# Mutating an antibody Fv against a J domain-containing protein

The starting design is an antibody Fv with no well-defined placement on its target, a J domain-containing protein from Pentapetalae. Everything here about structure and binding comes from computational prediction, with nothing measured.

Target: MTEEEDGPPNKELYALLHISPEASDEEIRKAYRQWAQIYHPDKYQAPHMKDIATENFQRICEAYEILCDENKRQIYDIYGMEGLTSGLELGPNLNKAQEIKEELERLKRRKEEEKPLHI

Starting design: VH: EVQLLESGGGLVQPGGSLRLSCAASGFTVDDKRIAWVRQAPGKGLEWVSRIYRGVDITHYADSVKGRFTISRDNSKNTLYLQMNSLRAEDTAVYYCAGEVLLITASGDNPTHRAIVHWGQGTLVTVSS VL: DIQMTQSPSSLSASVGDRVTITCRASQSYRNNLAWYQQKPGKAPKLLIYKVSNLFTGVPSRFSGSGSGTEFSLTISGLQPDDFATYYCQQNNVDSMTFGQGTKVEIK

Structure prediction before any mutation:
Amino acid sequence: MTEEEDGPPNKELYALLHISPEASDEEIRKAYRQWAQIYHPDKYQAPHMKDIATENFQRICEAYEILCDENKRQIYDIYGMEGLTSGLELGPNLNKAQEIKEELERLKRRKEEEKPLHI
Amino acid sequence: EVQLLESGGGLVQPGGSLRLSCAASGFTVDDKRIAWVRQAPGKGLEWVSRIYRGVDITHYADSVKGRFTISRDNSKNTLYLQMNSLRAEDTAVYYCAGEVLLITASGDNPTHRAIVHWGQGTLVTVSS
Amino acid sequence: DIQMTQSPSSLSASVGDRVTITCRASQSYRNNLAWYQQKPGKAPKLLIYKVSNLFTGVPSRFSGSGSGTEFSLTISGLQPDDFATYYCQQNNVDSMTFGQGTKVEIK
């Protein structure tokens, strides 16, 4: 039992691309390009298969967008998707790793102060 | 600051061609998912085409498929829309639109790609 | 493609009014529903994303709600700056669909 880090496994996005969590930026880009071609919806004619390919194509695009952004990748590696969704609006106005880390620590402290008292 | 500047609109006869440009500053066009969205006079917004970041994968609305081609030139940091076999129905203001992946605190499916950056538009008129 | 139907197509209202615009989608897609505001001669701008999240700088009198195939935009205490046309939009992997728009006019 590991109690020192909270959060979900920080490997799912890398697993979608079939690469190591230690992958370089170039390896991530190459994997994205390969999987995007495989799941390209225009390659599938049957409606059910086209729907599956479309959903996987979206998942690949989202994985790449997180992993190719240095700041989002740092947050993901440390905190998983939960860190990226912890009440932050990550976009043009909050997108630097240090600012994201500071805001996550502030939100964690606020949540601890708001917890109801038990017993 | 991110800015998008469209150019290349004008008057053209049916069956003619135009190439629209979208010059980007404040970001690299290869690093964003970028779309063309158009608006006919007095009408609503209509998606035209999209190009994906880092790859030459593209999608088109059925109304323009086979006639329009979206592309980018990374050396000029510019997106293009080549419009061929133009019709009166293609008359519109054409916007270059930058999509951003927004992440929210919502539980299931916390991501949403929405258009955050819009150019000012360029007018294309297709008339005899 | 997802079909997006807004209602009403136009409405007249006074400053201070509460107005609600609805958007119905032909299918549900992850609640990836956005609202845009557009003033004449200007490009649209993002108001709300993921149904109910206000984009940076959008006044709190704007709110969004709904899920699945039915969504609403509400403006509580309409201001002069709010007279514009509003569009709902869903974005899926290979396409993007807007509602036909709702024009909010001064009464």

Binder residues are marked HC for the heavy chain or LC for the light chain, and numbering runs sequentially along each. Every trial is compared with the reference, the best design up to that point.

## Trial 1: HC 100

V to K at position 100, in HC CDR3, ranks worse than the starting design. The mutation trades a small hydrophobic side chain for a long, charged one. Neither version settles on the target, so there are no dependable contacts to explain the drop.

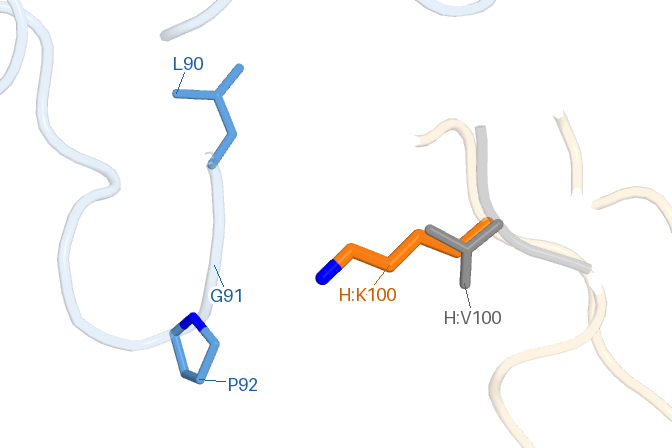
The HC V100K mutation near target L90, G91 and P92, with the old side chain gray, the new one orange and target residues blue. Each close-up shows one of several predicted models, with close polar atoms joined by dashes; the description keeps to bonds found in a majority of the models.

## Trial 2: HC 105

A to N at position 105, also in HC CDR3, leaves the ranking essentially unchanged. The placement stays uncertain with the added amide, and the starting design remains the reference.

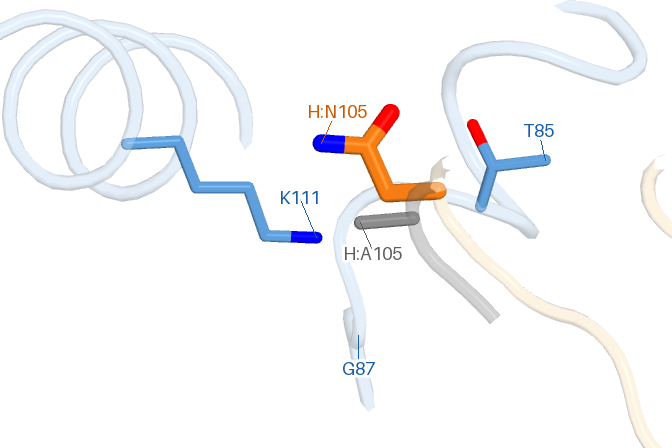
The HC A105N mutation with target T85, G87 and K111.

## Trial 3: HC 33

R to H at position 33, in HC CDR1, is predicted to boost binding greatly. The Fv now takes a defined position, with HC H33 resting against target C61 on a helix. A compact, largely neutral ring plausibly fits beside that cysteine better than a long, charged arginine. This design becomes the reference.

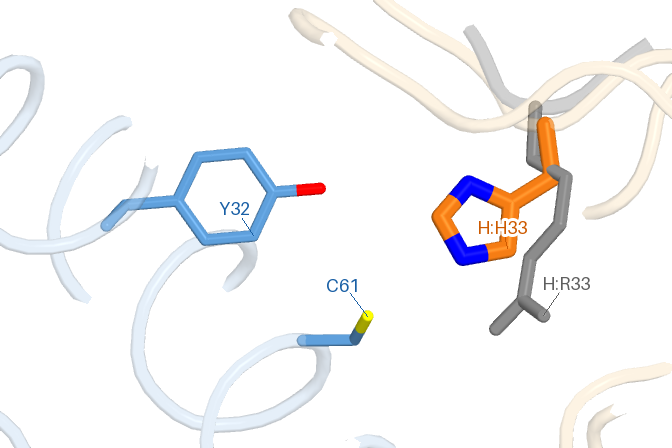
The HC R33H mutation with target Y32 and C61.

## Trial 4: HC 54

With G to F at position 54, in HC CDR2, the design scores below the reference. The glycine makes a backbone hydrogen bond to target R33. Phenylalanine loses it and instead lies against target R29, Y32, R33 and Y64, while HC V55 picks up target A36. More contact does not help here, perhaps because the loop needs glycine's flexibility to present its backbone.

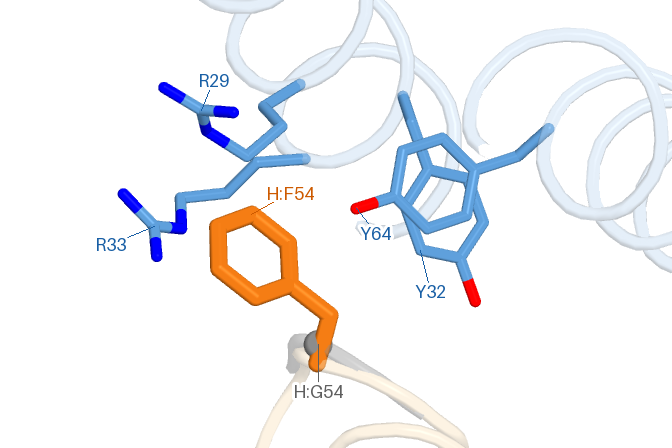
The HC G54F mutation with target R29, Y32, R33 and Y64.

## Trial 5: HC 33

H to Y at position 33 of the HC is expected to give a much weaker binder. The histidine sits on target C61, whereas with tyrosine the placement becomes uncertain again. Being aromatic is apparently not enough, and the larger ring may not fit. Histidine stays.

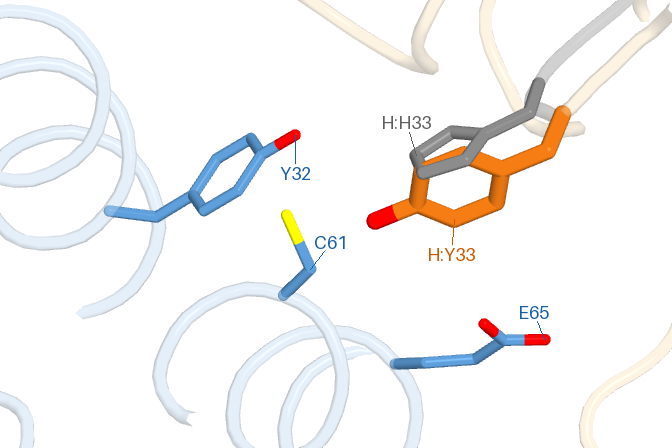
The HC H33Y mutation with target Y32, C61 and E65.

## Trial 6: HC 59 and HC 100

H to Y at position 59, in HC CDR2, together with V to K at position 100, in HC CDR3, ranks better. HC H59 hydrogen-bonds to target D42; the tyrosine leans on D42 and hydrogen-bonds to target H40 instead. HC K100, like the valine, only grazes target E65. Elsewhere, HC Y52 gains contact with target C61, and HC R113 loses its salt bridge to target E65.

The contacts point toward the tyrosine, but neither mutation is tested alone on this background, so the gain belongs to the pair. Both carry forward in the new reference.

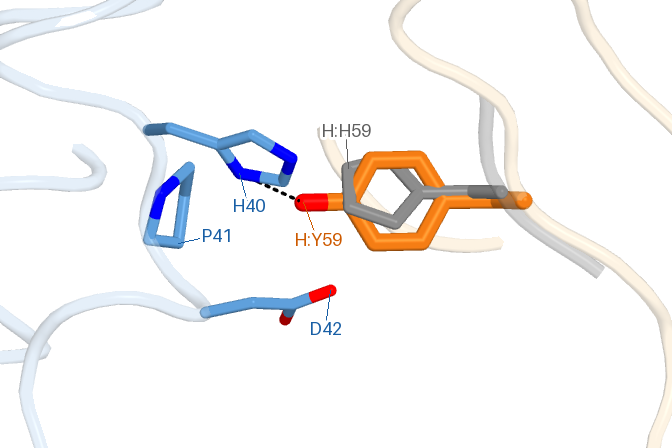
The HC H59Y mutation with target H40, P41 and D42.

## Trial 7: HC 101

L to I at position 101, in HC CDR3, is predicted to diminish binding. Leucine covers target E62, E65 and I66. Isoleucine keeps the backbone hydrogen bond to target E65 but exchanges I66 for C61. HC Y59 also gives up target H40 and D42 for P41. Branching nearer the backbone may cost the reach to I66, so leucine is retained.

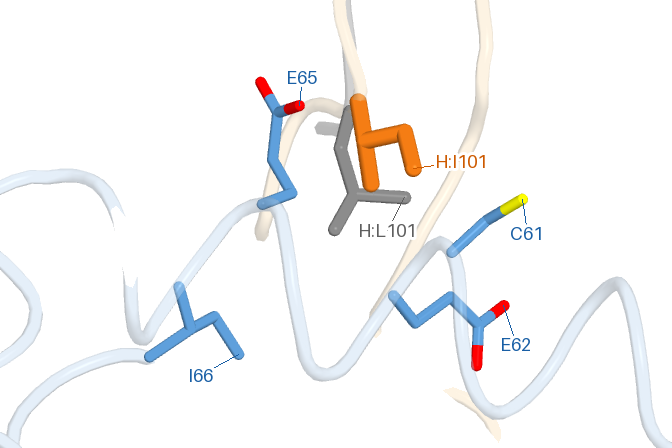
The HC L101I mutation with target C61, E62, E65 and I66.

## Trial 8: LC 29

Y to K at position 29, in LC CDR1, is predicted to be harmless, though no improvement. The tyrosine hydrogen-bonds to target Q58, and the lysine finds no lasting partner. That bond seems dispensable, but the reference stays as it is.

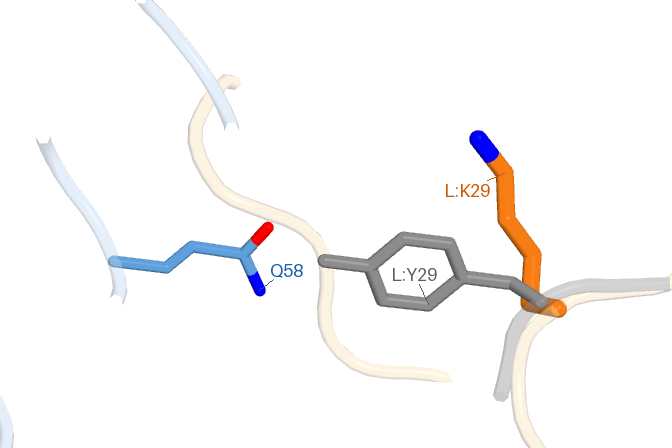
The LC Y29K mutation with target Q58.

## Trial 9: HC 53 and LC 29

Combining R to E at position 53, in HC CDR2, with Y to M at position 29 of the LC scores far below the reference. HC E53 keeps the backbone hydrogen bond to target Y32 but loses arginine's packing against target Y32 and Y64. LC M29 loses the bond to target Q58. HC H33 and R113 gain contacts with target E65, while HC L101 loses its backbone bond there and HC Y59 leaves target D42.

Since trial 8 tolerates losing the Q58 bond, the glutamate is the likelier cause, though it is not isolated. Arginine's long, flat-tipped cation suits aromatic rings much better than a carboxylate does.

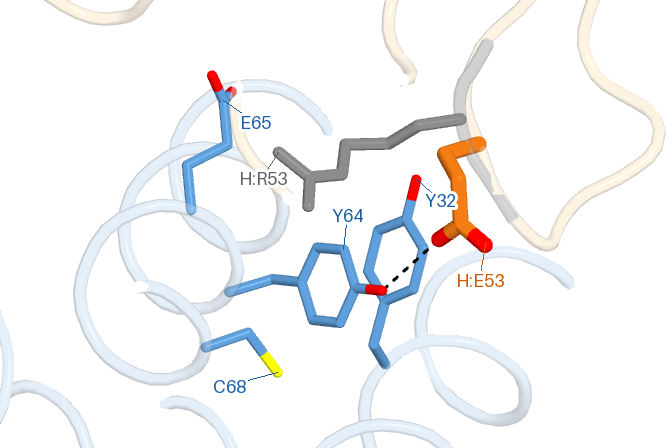
The HC R53E mutation with target Y32, Y64, E65 and C68.

## Trial 10: HC 103

I to V at position 103, in HC CDR3, ranks far worse. Both side chains touch target L84 and T85, so the contacts do not explain the size of the loss. Valine is one carbon smaller and may fill this patch less snugly.

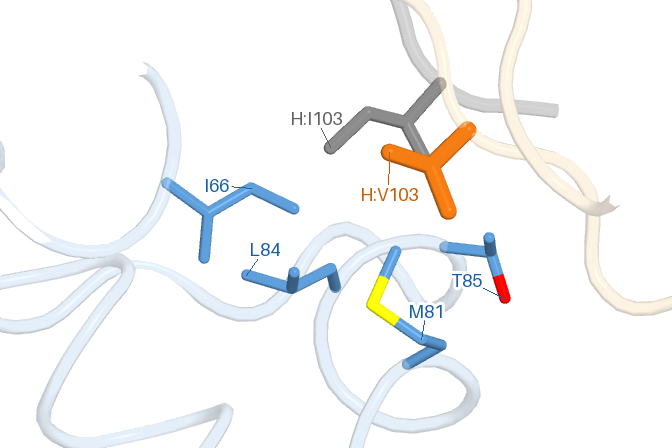
The HC I103V mutation with target I66, M81, L84 and T85.

## Trial 11: HC 57 and LC 30

A much weaker binder is expected from I to E at position 57, in HC CDR2, plus R to Y at position 30, in LC CDR1. HC I57 nestles among target A36, H40 and F57; glutamate loses A36 but adds a hydrogen bond to H40. LC R30 forms salt bridges with target E55 and E62, whereas tyrosine merely rests on E55. HC Y59 moves from target D42 onto H40, and HC L101 loses its backbone bond to target E65.

Placing a charge in a largely nonpolar site and removing two salt bridges could both be costly.

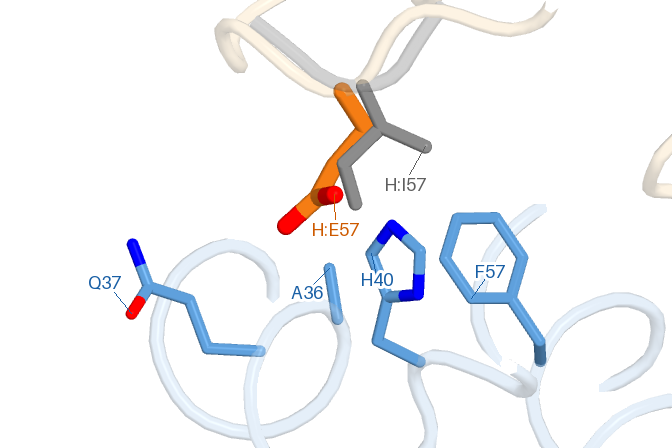
The HC I57E mutation with target A36, Q37, H40 and F57.

## Trial 12: HC 59 and LC 30

Y to H at position 59 of the HC, paired with R to Y at position 30 of the LC, is predicted to be harmful. The histidine hydrogen-bonds to target D42 and only packs against H40, reversing the tyrosine's arrangement. HC Y52 leaves target C61 and HC R113 regains target E65, undoing the shifts of trial 6. LC Y30 touches and hydrogen-bonds to target E55, but both salt bridges are gone.

The drop is smaller than in trial 11, which shares LC Y30, suggesting that HC E57 is more damaging than HC H59.

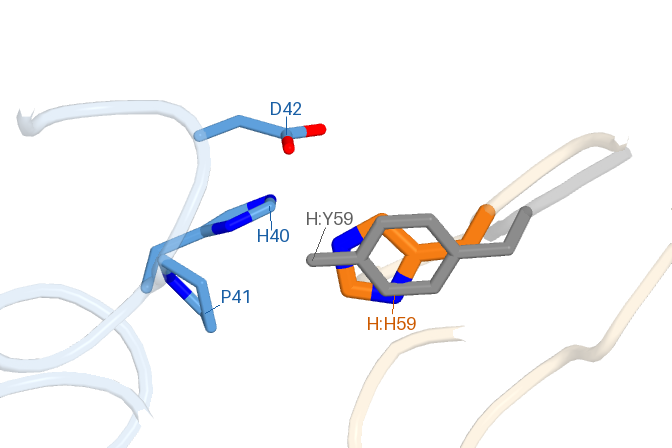
The HC Y59H mutation with target H40, P41 and D42.

## Trial 13: HC 33 and HC 105

The design carrying H to K at position 33 and A to Q at position 105, both in the HC, ranks much worse. Lysine loses target C61 and finds no stable replacement. Where alanine just brushes target T85, glutamine contacts target S86 and hydrogen-bonds to its backbone. The Fv shifts, HC Y59 loses target H40 and D42, and HC R113 pairs with target E65.

The mutations cannot be separated, but the poor showing of arginine and tyrosine at HC 33 makes the lysine the main suspect.

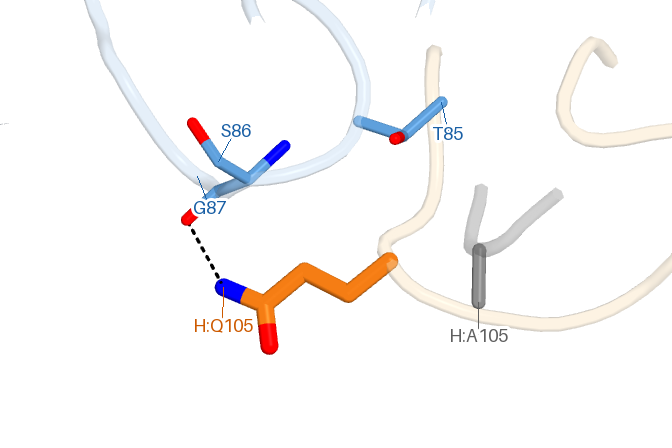
The HC A105Q mutation with target T85, S86 and G87.

## Trial 14: HC 104

T to N at position 104, in HC CDR3, scores below the reference. Threonine only skims target T85, and asparagine skims T85 and K111. Such faint contacts do not account for the result; threonine's branched side chain may help shape the loop.

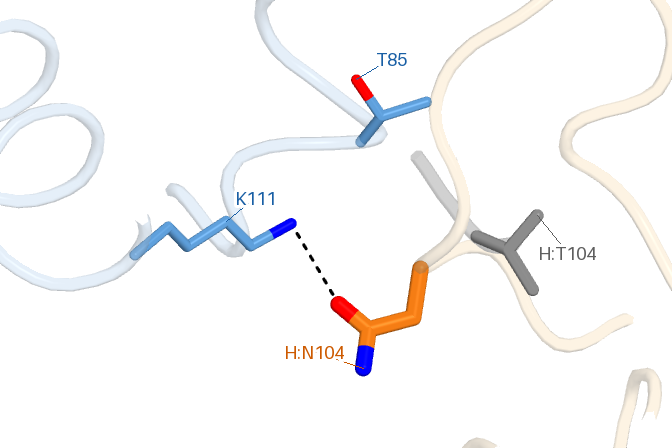
The HC T104N mutation with target T85 and K111.

## Trial 15: HC 100 and HC 101

K to S at position 100 with L to G at position 101, both in HC CDR3, is predicted to diminish binding sharply. Serine, like lysine, hardly reaches target E65. Glycine keeps the backbone bond to E65 and adds one to target K72, but leucine's packing on target E62, E65 and I66 disappears. HC P110 gains target M81, and HC Y59 loses target D42. The missing leucine is the more plausible cause, in line with trial 7, though serine may contribute.

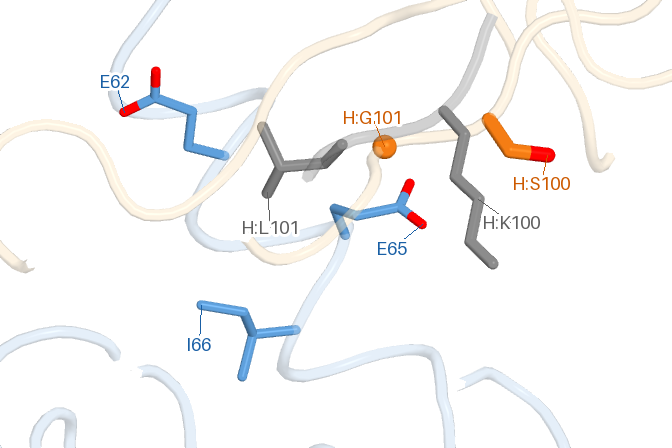
The HC L101G and K100S mutations with target E62, E65 and I66.

## The final design

The best design is the reference from trial 6, carrying HC H33, Y59 and K100. It ranks far better than the start, and its interface is predicted with confidence.

Final design: VH: EVQLLESGGGLVQPGGSLRLSCAASGFTVDDKHIAWVRQAPGKGLEWVSRIYRGVDITYYADSVKGRFTISRDNSKNTLYLQMNSLRAEDTAVYYCAGEKLLITASGDNPTHRAIVHWGQGTLVTVSS VL: DIQMTQSPSSLSASVGDRVTITCRASQSYRNNLAWYQQKPGKAPKLLIYKVSNLFTGVPSRFSGSGSGTEFSLTISGLQPDDFATYYCQQNNVDSMTFGQGTKVEIK

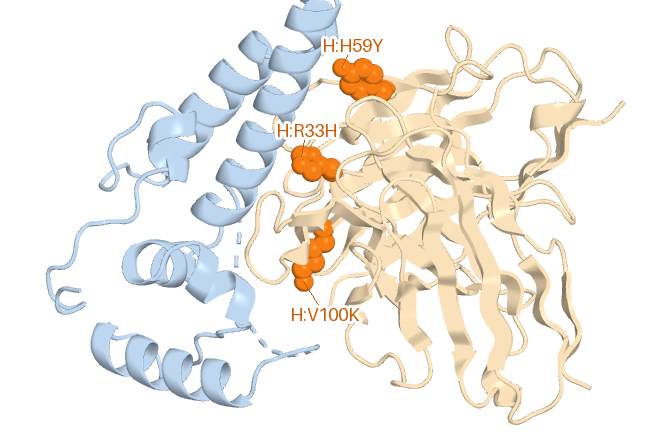
The final complex, with the target pale blue, the binder pale orange and side chains that differ from the start as orange spheres.

## What this target wants

The predictions favor a close fit to a mostly helical surface. Target C61 is best met by histidine at HC 33, with HC Y52 alongside on target F57 and C61. In HC CDR2, they favor glycine at 54 for its backbone bond, arginine at 53 against target Y32 and Y64, isoleucine at 57 on target A36, H40 and F57, and tyrosine at 59 by target H40 and D42. The evidence for those last three comes from paired mutations.

In HC CDR3, exact hydrophobic shape appears to matter: leucine at 101 reaching target I66, and isoleucine at 103 on target L84 and T85. Threonine is preferred to asparagine at HC 104, while the value of HC K100 alone is unresolved. LC R30 complements the acidic target E55 and E62, although it too is changed only in pairs, and LC 29 tolerates lysine.

The predictions argue against long or bulky residues at HC 33, bulk at HC 54, acids at HC 53 and 57, and trimming or reshaping HC L101 and I103.